# Reading an antibody's interface with RnpM

The target is the RNase P modulator RnpM from Pseudoramibacter alactolyticus. Its modelled binding site is a patch of helices and loops, and the binder is an antibody Fv.

Target sequence: MMKKIPMRTCIACKEKQPKKDLIRIVYNETEGLTYDLTGKKNGRGAYICQNLQCLDKLKKETIQSALKQSIGNEAFDQLIVALRKEIQPM

Starting design: VH: EVQLVESGPGLVKPSETLSLTCTVSRFSILGKRWTWIRQPPGKGLEWIGGIHYDGDTDYSSWAKSRVTISVDTSKNQFSLKLSSVTAADTAVYYCAREALLTPKRTWTIVLWGQGTLVTVSS VL: DIQMTQSPSSLSASVGDRVTITCQSIKSVSNLLVGWYQQKPGKAPKLLIYETSNLLSGVPSRFSGSGSGTDFTLTISSLQPEDFATYYCAGGVKGGFVRTFGQGTKVEIK

Modelled complex:
Amino acid sequence: MMKKIPMRTCIACKEKQPKKDLIRIVYNETEGLTYDLTGKKNGRGAYICQNLQCLDKLKKETIQSALKQSIGNEAFDQLIVALRKEIQPM
Amino acid sequence: EVQLVESGPGLVKPSETLSLTCTVSRFSILGKRWTWIRQPPGKGLEWIGGIHYDGDTDYSSWAKSRVTISVDTSKNQFSLKLSSVTAADTAVYYCAREALLTPKRTWTIVLWGQGTLVTVSS
Amino acid sequence: DIQMTQSPSSLSASVGDRVTITCQSIKSVSNLLVGWYQQKPGKAPKLLIYETSNLLSGVPSRFSGSGSGTDFTLTISSLQPEDFATYYCAGGVKGGFVRTFGQGTKVEIK
Repeated sequence: MMKKIPMRTCIACKEKQPKKDLIRIVYNETEGLTYDLTGKKNGRGAYICQNLQCLDKLKKETIQSALKQSIGNEAFDQLIVALRKEIQPM
Repeated sequence: EVQLVESGPGLVKPSETLSLTCTVSRFSILGKRWTWIRQPPGKGLEWIGGIHYDGDTDYSSWAKSRVTISVDTSKNQFSLKLSSVTAADTAVYYCAREALLTPKRTWTIVLWGQGTLVTVSS
Repeated sequence: DIQMTQSPSSLSASVGDRVTITCQSIKSVSNLLVGWYQQKPGKAPKLLIYETSNLLSGVPSRFSGSGSGTDFTLTISSLQPEDFATYYCAGGVKGGFVRTFGQGTKVEIK
């Protein structure tokens, strides 16, 4: 029996990847705009690849569309800084 | 800034189990793959095995019978156990992080700890 | 597991020389899984090249990689004093997570 691996589409590059290889982006009232490595944070999720190419392509408008949530510039900038720290290979 | 640190006993007796822990700082162990590599003194690099943060493991053929790699997400650590050691297991042991550098879904070893020498001797 | 054989085992060259190191396997390896690592004495290895030919950010452009199938090459176009090190290739089969290192090539500066 073949094991089914959950797949999600990266909002930056539009490629399908195993969900466990992606980073989830969420918005909720408790934490605001944040990323989620556990899969357990509340809210609508969007997924991005764990590479700097995809991070550098990511625009605020793309996140707003995927989450159906208005996102401020400061929240977006803080998310990008946090994701870059998490993703950087060095 | 040291991001991966190997720790454990530097001296292990023959036939006993070598046990090492890698402590990860500045980023989460979640979402990533983690690897152990060793290097006998004066010799080349030898890949031991790797683990995905969800617990899925992969081992080199020689390691499968003696090696267990595990992850403790609550402590942001992963570990190596190598059973039934001999003098041939004397080496510098490195832990390392893998990363997905492109959308092509290939994991690459990108960041290494400083390494720790483990000597197997009576 | 695949076997990666590097050649030469060691070499001596002058500053400015072009240096070529090869890595060969009997079984075909995925270009996506081929990497090259530099290790200076007393230090952990560092990644130089990933996916056969992609230069890691911050690595000098004198380093390049090429190859496919069973034959892979690391080239240093103009050797510098700081390039004294041992170099390792690594590879694996497509779809797998198991990796194998070559035995290493020691580069000495005259």

Numbering runs sequentially along each chain and follows no antibody scheme. All structures and binding effects here come from computation, and none has been measured.

At the start, heavy-chain CDR-H1 meets target Leu37, Gln50 and Glu86, while CDR-H2 gathers around target Lys20 and Asp21. CDR-H3 reaches target Gln17, Pro18, Asp21, Asn51, Gln88 and Pro89. Each round edits the working design, meaning the best so far, and is judged against it.

## CDR-H3 and its surroundings

What is the expected effect of heavy-chain R26P with L100I? The pair is expected to diminish binding greatly and is set aside.

Heavy-chain Arg26 has no steady target contact, while Leu100 rests against target Asp21. The variant has no reliable modelled placement, so its contacts cannot be read. Proline may distort CDR-H1, or isoleucine's branch near the backbone may fit CDR-H3 poorly.

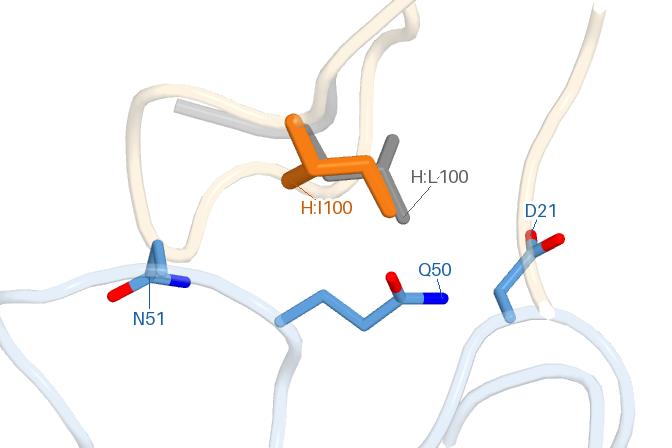
Heavy-chain L100I near target Asp21, Gln50 and Asn51, with the old side chain gray, the new one orange and target residues blue. Only one of the repeated predictions is pictured each time, with dashes for its possible hydrogen bonds; some don't hold up in repeat predictions, and the text doesn't count them.

Are heavy-chain R97P and R105P together beneficial, detrimental or neutral? They are predicted to be strongly detrimental, so the starting design stays.

Heavy-chain Arg97 hydrogen-bonds to the backbone of target Gln88. Heavy-chain Arg105 bonds to target Gln17 and lies against it and Pro18. With the prolines, no convincing complex emerges. Proline cannot donate these bonds and restricts loop shape, so either edit could be responsible.

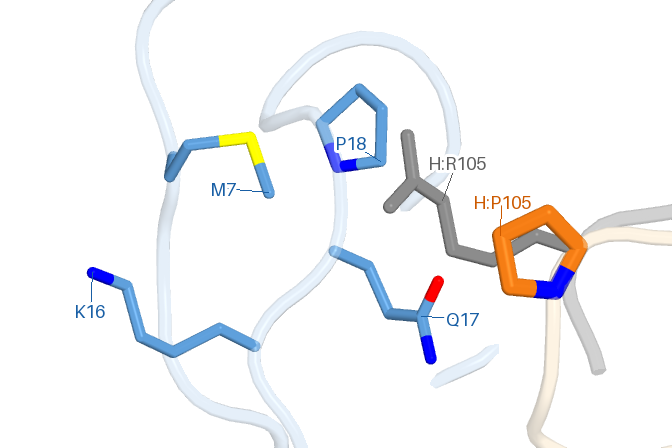
Heavy-chain R105P beside target Met7, Lys16, Gln17 and Pro18.

Is heavy-chain K104G with V110A a gain-of-affinity change? Yes, predicted affinity improves, and both edits enter the working design.

Heavy-chain position 104 makes no steady target contact before or after. Heavy-chain Val110 sits against target Pro89, whereas alanine only grazes Pro89 and Met90. Elsewhere, heavy-chain Ala99 and Thr102 settle against target Pro89 and Asn51 respectively, and heavy-chain Lys32 bonds to the backbone of target Glu86. Hydrogen bonds from heavy-chain His52 to target Asp21 and from heavy-chain Pro103 to target Gln17 disappear, as does packing on target Pro18. Smaller side chains may let CDR-H3 reseat, though neither edit can take the credit alone.

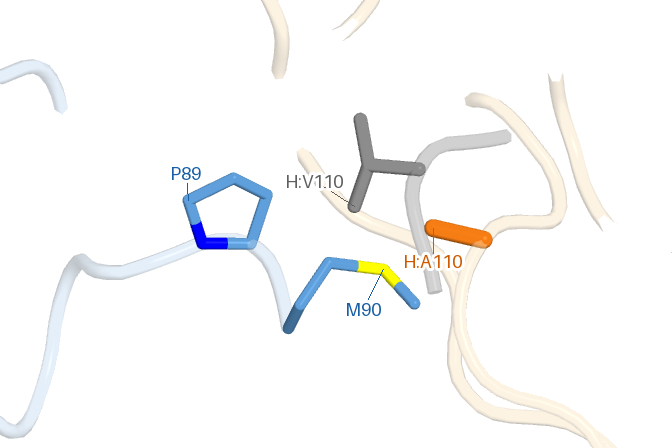
Heavy-chain V110A next to target Pro89 and Met90.

Does light-chain L56F disrupt association with the target? Yes, modelled association is severely disrupted, and leucine stays.

This CDR-L2 leucine leans on target Met90, while phenylalanine meets Pro89 instead. Heavy-chain Lys32 loses hydrogen bonds to target Gln50 and Glu86, and heavy-chain Arg97 trades the backbone of target Pro89 for that of Ile87. Some other contacts form, but the larger ring seems to shift the interface unfavorably.

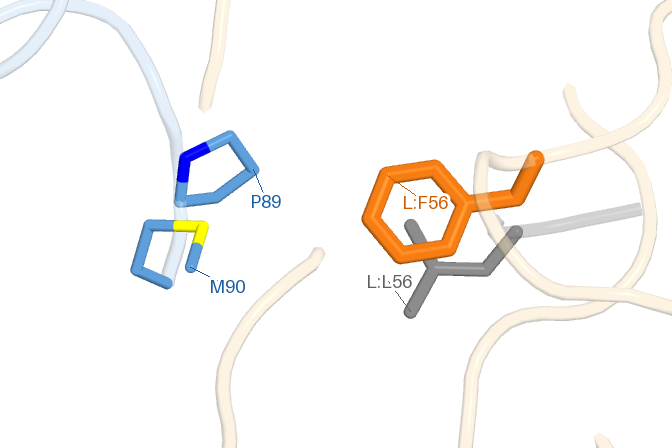
Light-chain L56F with target Pro89 and Met90.

## Around target Lys20 and Leu37

True or false: heavy-chain S28P with Y53G would boost affinity? False; predicted affinity falls steeply, and neither edit is kept.

Heavy-chain Ser28 only brushes target Leu37, but heavy-chain Tyr53 lies against target Lys20. The variant cannot be placed with confidence. Glycine removes a ring suited to lysine's hydrocarbon stem, and proline may strain CDR-H1, so the cause remains open.

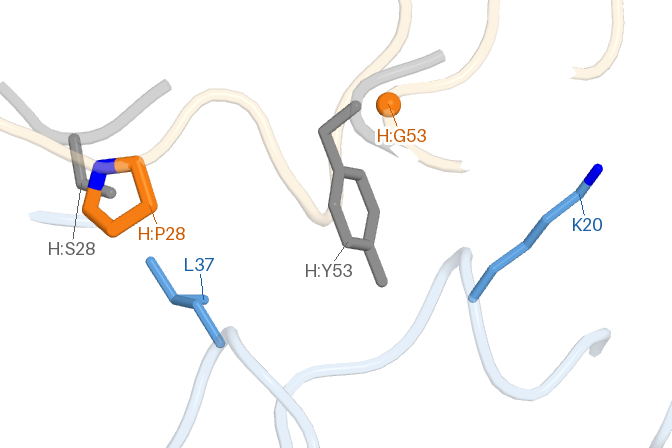
Heavy-chain S28P and Y53G with target Lys20 and Leu37.

Is there any binding benefit from heavy-chain G31R? Yes, there is a predicted benefit, and the edit is carried forward.

Glycine offers only a backbone hydrogen bond to target Gln50. Arginine keeps it, lies along target Leu37, and bonds to the backbones of target Lys19, Leu22 and Leu37. A long side chain tipped with hydrogen-bond donors suits exposed carbonyl oxygens, which probably explains the gain. Heavy-chain His52 also regains its bond to target Asp21, although CDR-H3 gives up contacts with target Glu15, Asp21 and Asn51.

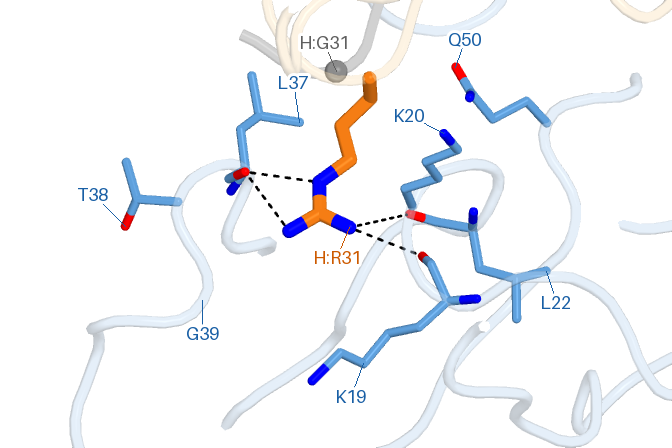
Heavy-chain G31R among target Lys19, Lys20, Leu22, Leu37, Thr38, Gly39 and Gln50.

What should heavy-chain D54E do to binding? It is expected to diminish binding, so aspartate remains.

Aspartate forms a salt bridge with target Lys20. Glutamate still touches that lysine but loses the bridge, suggesting that its extra methylene misplaces the charge. Heavy-chain Lys32 also leaves target Gln50 and forms a salt bridge with target Glu86, while heavy-chain Arg97 again swaps target Pro89 for Ile87.

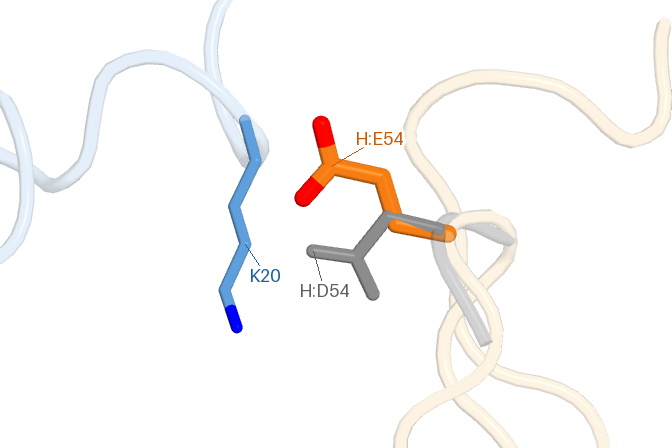
Heavy-chain D54E beside target Lys20.

Which label fits heavy-chain H52Y with T102D: beneficial, detrimental or neutral? The prediction is detrimental by a wide margin, and both edits are dropped.

Heavy-chain His52 contacts target Lys20 and hydrogen-bonds to Asp21, while heavy-chain Thr102 skims target Asn51 and Gln53. No dependable arrangement is found for the variant. Tyrosine may be too large for the histidine's niche, or the new charge may be unwelcome in CDR-H3.

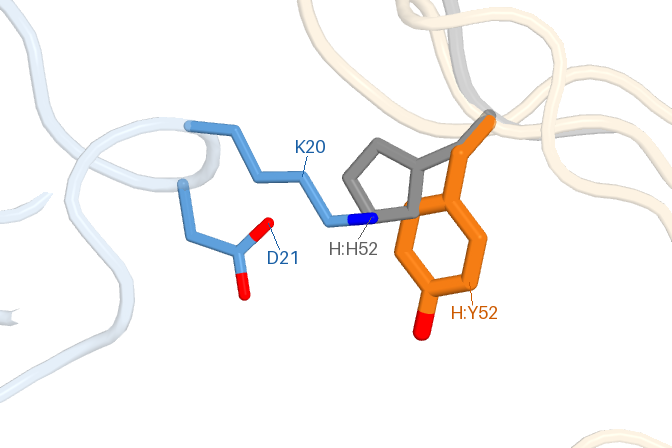
Heavy-chain H52Y, laid onto the earlier design's pose, with target Lys20 and Asp21.

Is heavy-chain L30K a gain-of-affinity edit? No, it sharply reduces predicted affinity and is not kept.

Leucine makes a hydrophobic contact with target Leu37, and with lysine the antibody finds no trustworthy position. Because the edit comes alone, the loss traces to this site. The likely cost is putting a charge where nonpolar surfaces meet.

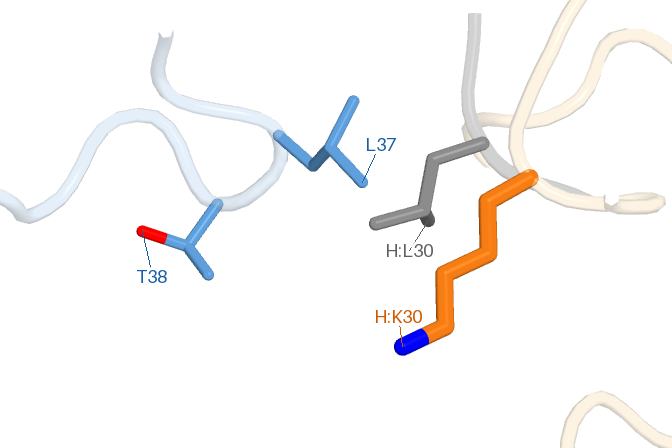
Heavy-chain L30K near target Leu37 and Thr38.

## Along CDR-H3 and across to the light chain

Does heavy-chain T102S disrupt association? No, computed association is essentially unaffected, and the working design keeps threonine.

Both side chains make only glancing contact with target Asn51 and Gln53. The methyl group that serine lacks apparently contributes little here.

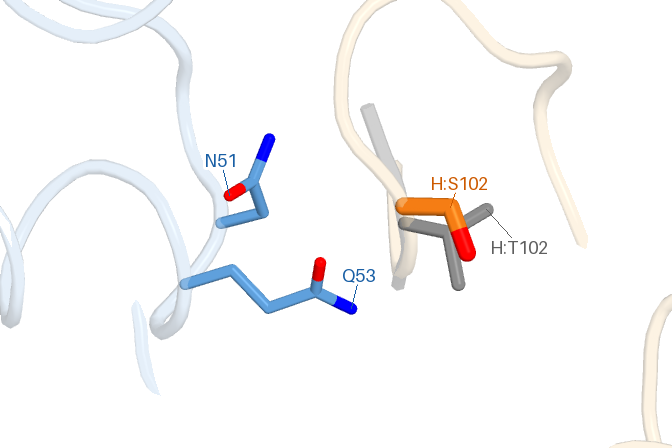
Heavy-chain T102S with target Asn51 and Gln53.

True or false: heavy-chain L101I would raise affinity? True; predicted affinity goes up, and isoleucine joins the working design.

Both isomers rest on target Pro89, so the contacts do not explain the gain. Isoleucine may fit the proline ring more closely or steady the loop.

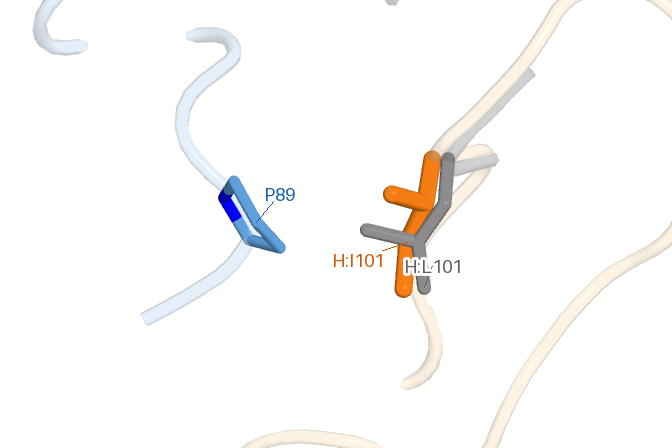
Heavy-chain L101I beside target Pro89.

Does any binding benefit come from heavy-chain R97V? None; it is a large predicted liability, and arginine stays.

Arginine hydrogen-bonds to the backbones of target Gln88 and Pro89. Valine is short and nonpolar, and scarcely reaches Pro89. Heavy-chain Leu30, Lys32 and Ala99 also lose their packing against target Thr38, Gln50 and Pro89 respectively. Arg97 therefore appears to anchor the wider interface, which could also account for the earlier double-proline result.

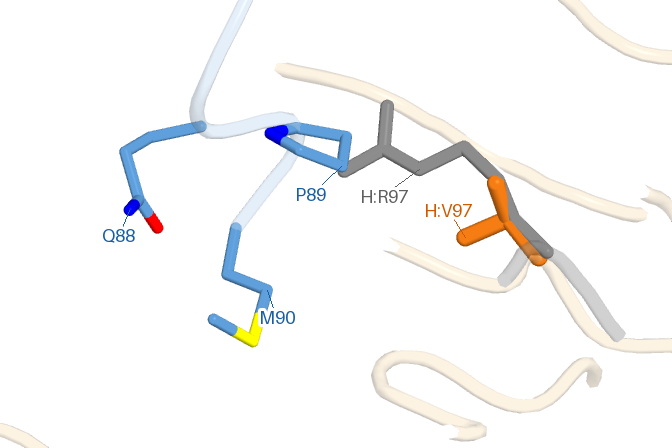
Heavy-chain R97V near target Gln88, Pro89 and Met90.

How is heavy-chain R105L expected to affect binding? It is expected to have almost no effect and is not adopted.

By this round, heavy-chain Arg105 has no steady target contact. Leucine adds packing against target Gln17, Pro18 and Asp21 without an evident gain, perhaps because this largely polar patch offers a hydrophobic group little reward.

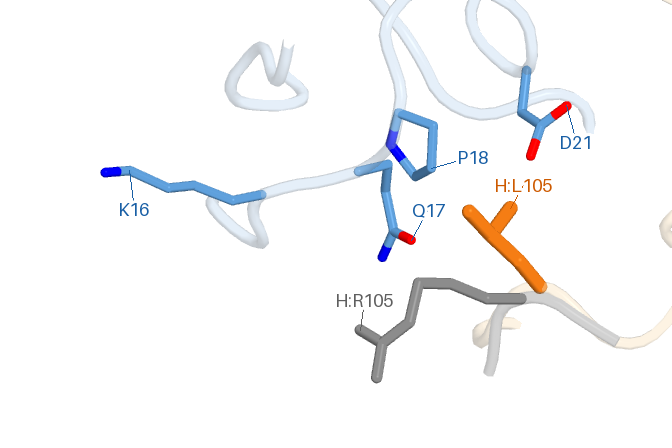
Heavy-chain R105L with target Lys16, Gln17, Pro18 and Asp21.

Would you call light-chain N31D beneficial, detrimental or neutral? It is predicted to be about neutral, and asparagine remains.

Neither residue at this CDR-L1 position holds a contact with the target, so the added charge is probably too distant to matter.

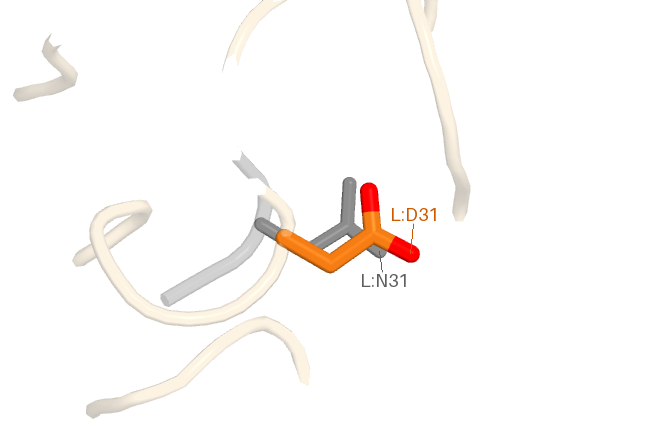
Light-chain N31D, with no target residue close enough to be drawn.

## CDR-H1 and the other heavy-chain loops

Do heavy-chain F27L and Y53W bring a gain of affinity? No, they reduce predicted affinity and are left behind.

Leucine preserves phenylalanine's contact with target Glu86. Tryptophan still lies against target Lys20 and adds a bond to its backbone. However, heavy-chain Leu30 loses target Thr38, and heavy-chain Lys32 releases target Gln50 while gaining a salt bridge to Glu86. These CDR-H1 losses may outweigh the new bonds, though either edit could cause them.

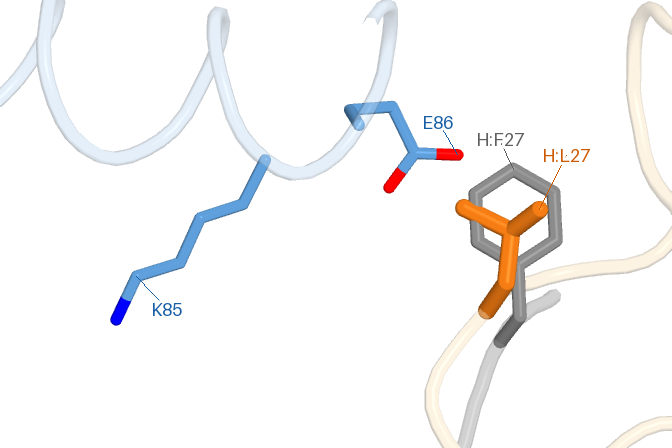
Heavy-chain F27L beside target Lys85 and Glu86.

Does heavy-chain R31Y with R105A disrupt association? Yes, modelled association weakens, and the working design is unchanged.

Tyrosine touches target Lys20 and Leu37 and keeps the main-chain bond to Gln50, but loses arginine's bonds to the target backbone. Alanine barely reaches target Gln17 and Asp21, and CDR-H1 again loses packing on target Thr38 and Gln50. Since heavy-chain position 105 tolerates leucine, R31Y is the likelier cause, although it is not tested alone.

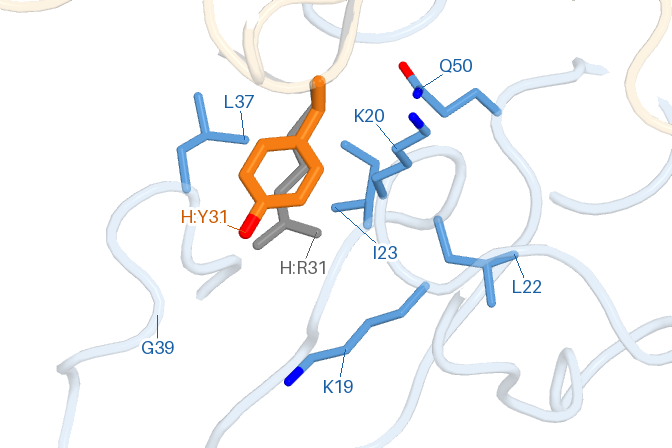
Heavy-chain R31Y among target Lys19, Lys20, Leu22, Ile23, Leu37, Gly39 and Gln50.

True or false: heavy-chain F27Y with I101Y would boost affinity? False; computed affinity drops heavily, and neither edit is kept.

Heavy-chain Phe27 and Ile101 rest against target Glu86 and Pro89 respectively, and the variant yields no reliable complex. An added hydroxyl at the first site or a bulky ring at the second may crowd the interface.

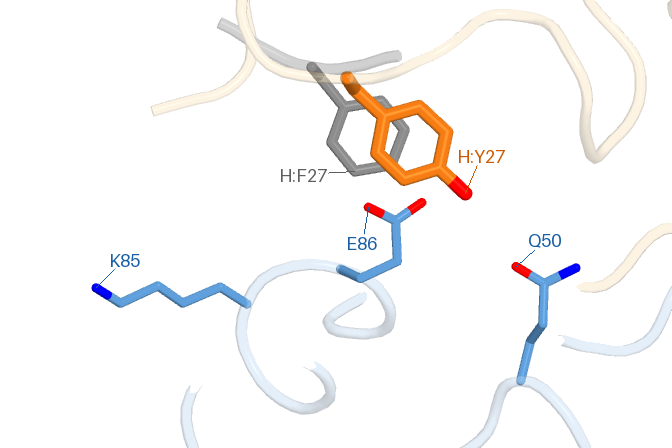
Heavy-chain F27Y, laid onto the earlier design's pose, with target Gln50, Lys85 and Glu86.

## The whole interface

The best design carries heavy-chain G31R, L101I, K104G and V110A. It is predicted to bind far better than the start, with a confidently modelled interface.

Final design: VH: EVQLVESGPGLVKPSETLSLTCTVSRFSILRKRWTWIRQPPGKGLEWIGGIHYDGDTDYSSWAKSRVTISVDTSKNQFSLKLSSVTAADTAVYYCAREALITPGRTWTIALWGQGTLVTVSS VL: DIQMTQSPSSLSASVGDRVTITCQSIKSVSNLLVGWYQQKPGKAPKLLIYETSNLLSGVPSRFSGSGSGTDFTLTISSLQPEDFATYYCAGGVKGGFVRTFGQGTKVEIK

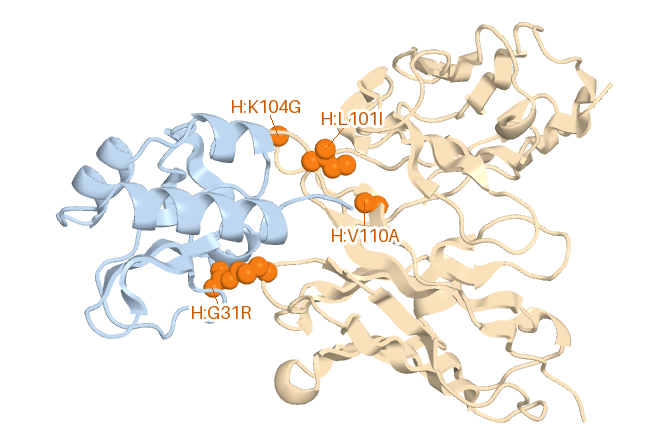
The final complex, with the target pale blue, the binder pale orange and side chains that differ from the start as orange spheres.

The predictions favor hydrogen bonds to the target's backbone, supplied by arginines at heavy-chain positions 31 and 97. Around target Lys20 and Asp21, they favor keeping heavy-chain His52, Tyr53, Asp54 and Asp56, although only position 54 is tested alone, and there the shorter acid is preferred.

For packing, they favor heavy-chain Leu30 against target Leu37, compact heavy-chain Ala99, Ile101 and Ala110 around target Pro89, and light-chain Leu56 against target Met90. Variants that pull heavy-chain Lys32 away from target Gln50 fare worse, even when a salt bridge forms instead.

Heavy-chain positions 102 and 105 and light-chain position 31 tolerate the single edits tried. The predictions argue against a lysine at heavy-chain position 30, a short nonpolar residue at heavy-chain position 97, and a larger ring at light-chain position 56. Less certainly, because those edits come in pairs, they also disfavor new prolines in the contacting loops and new tyrosines at established contacts.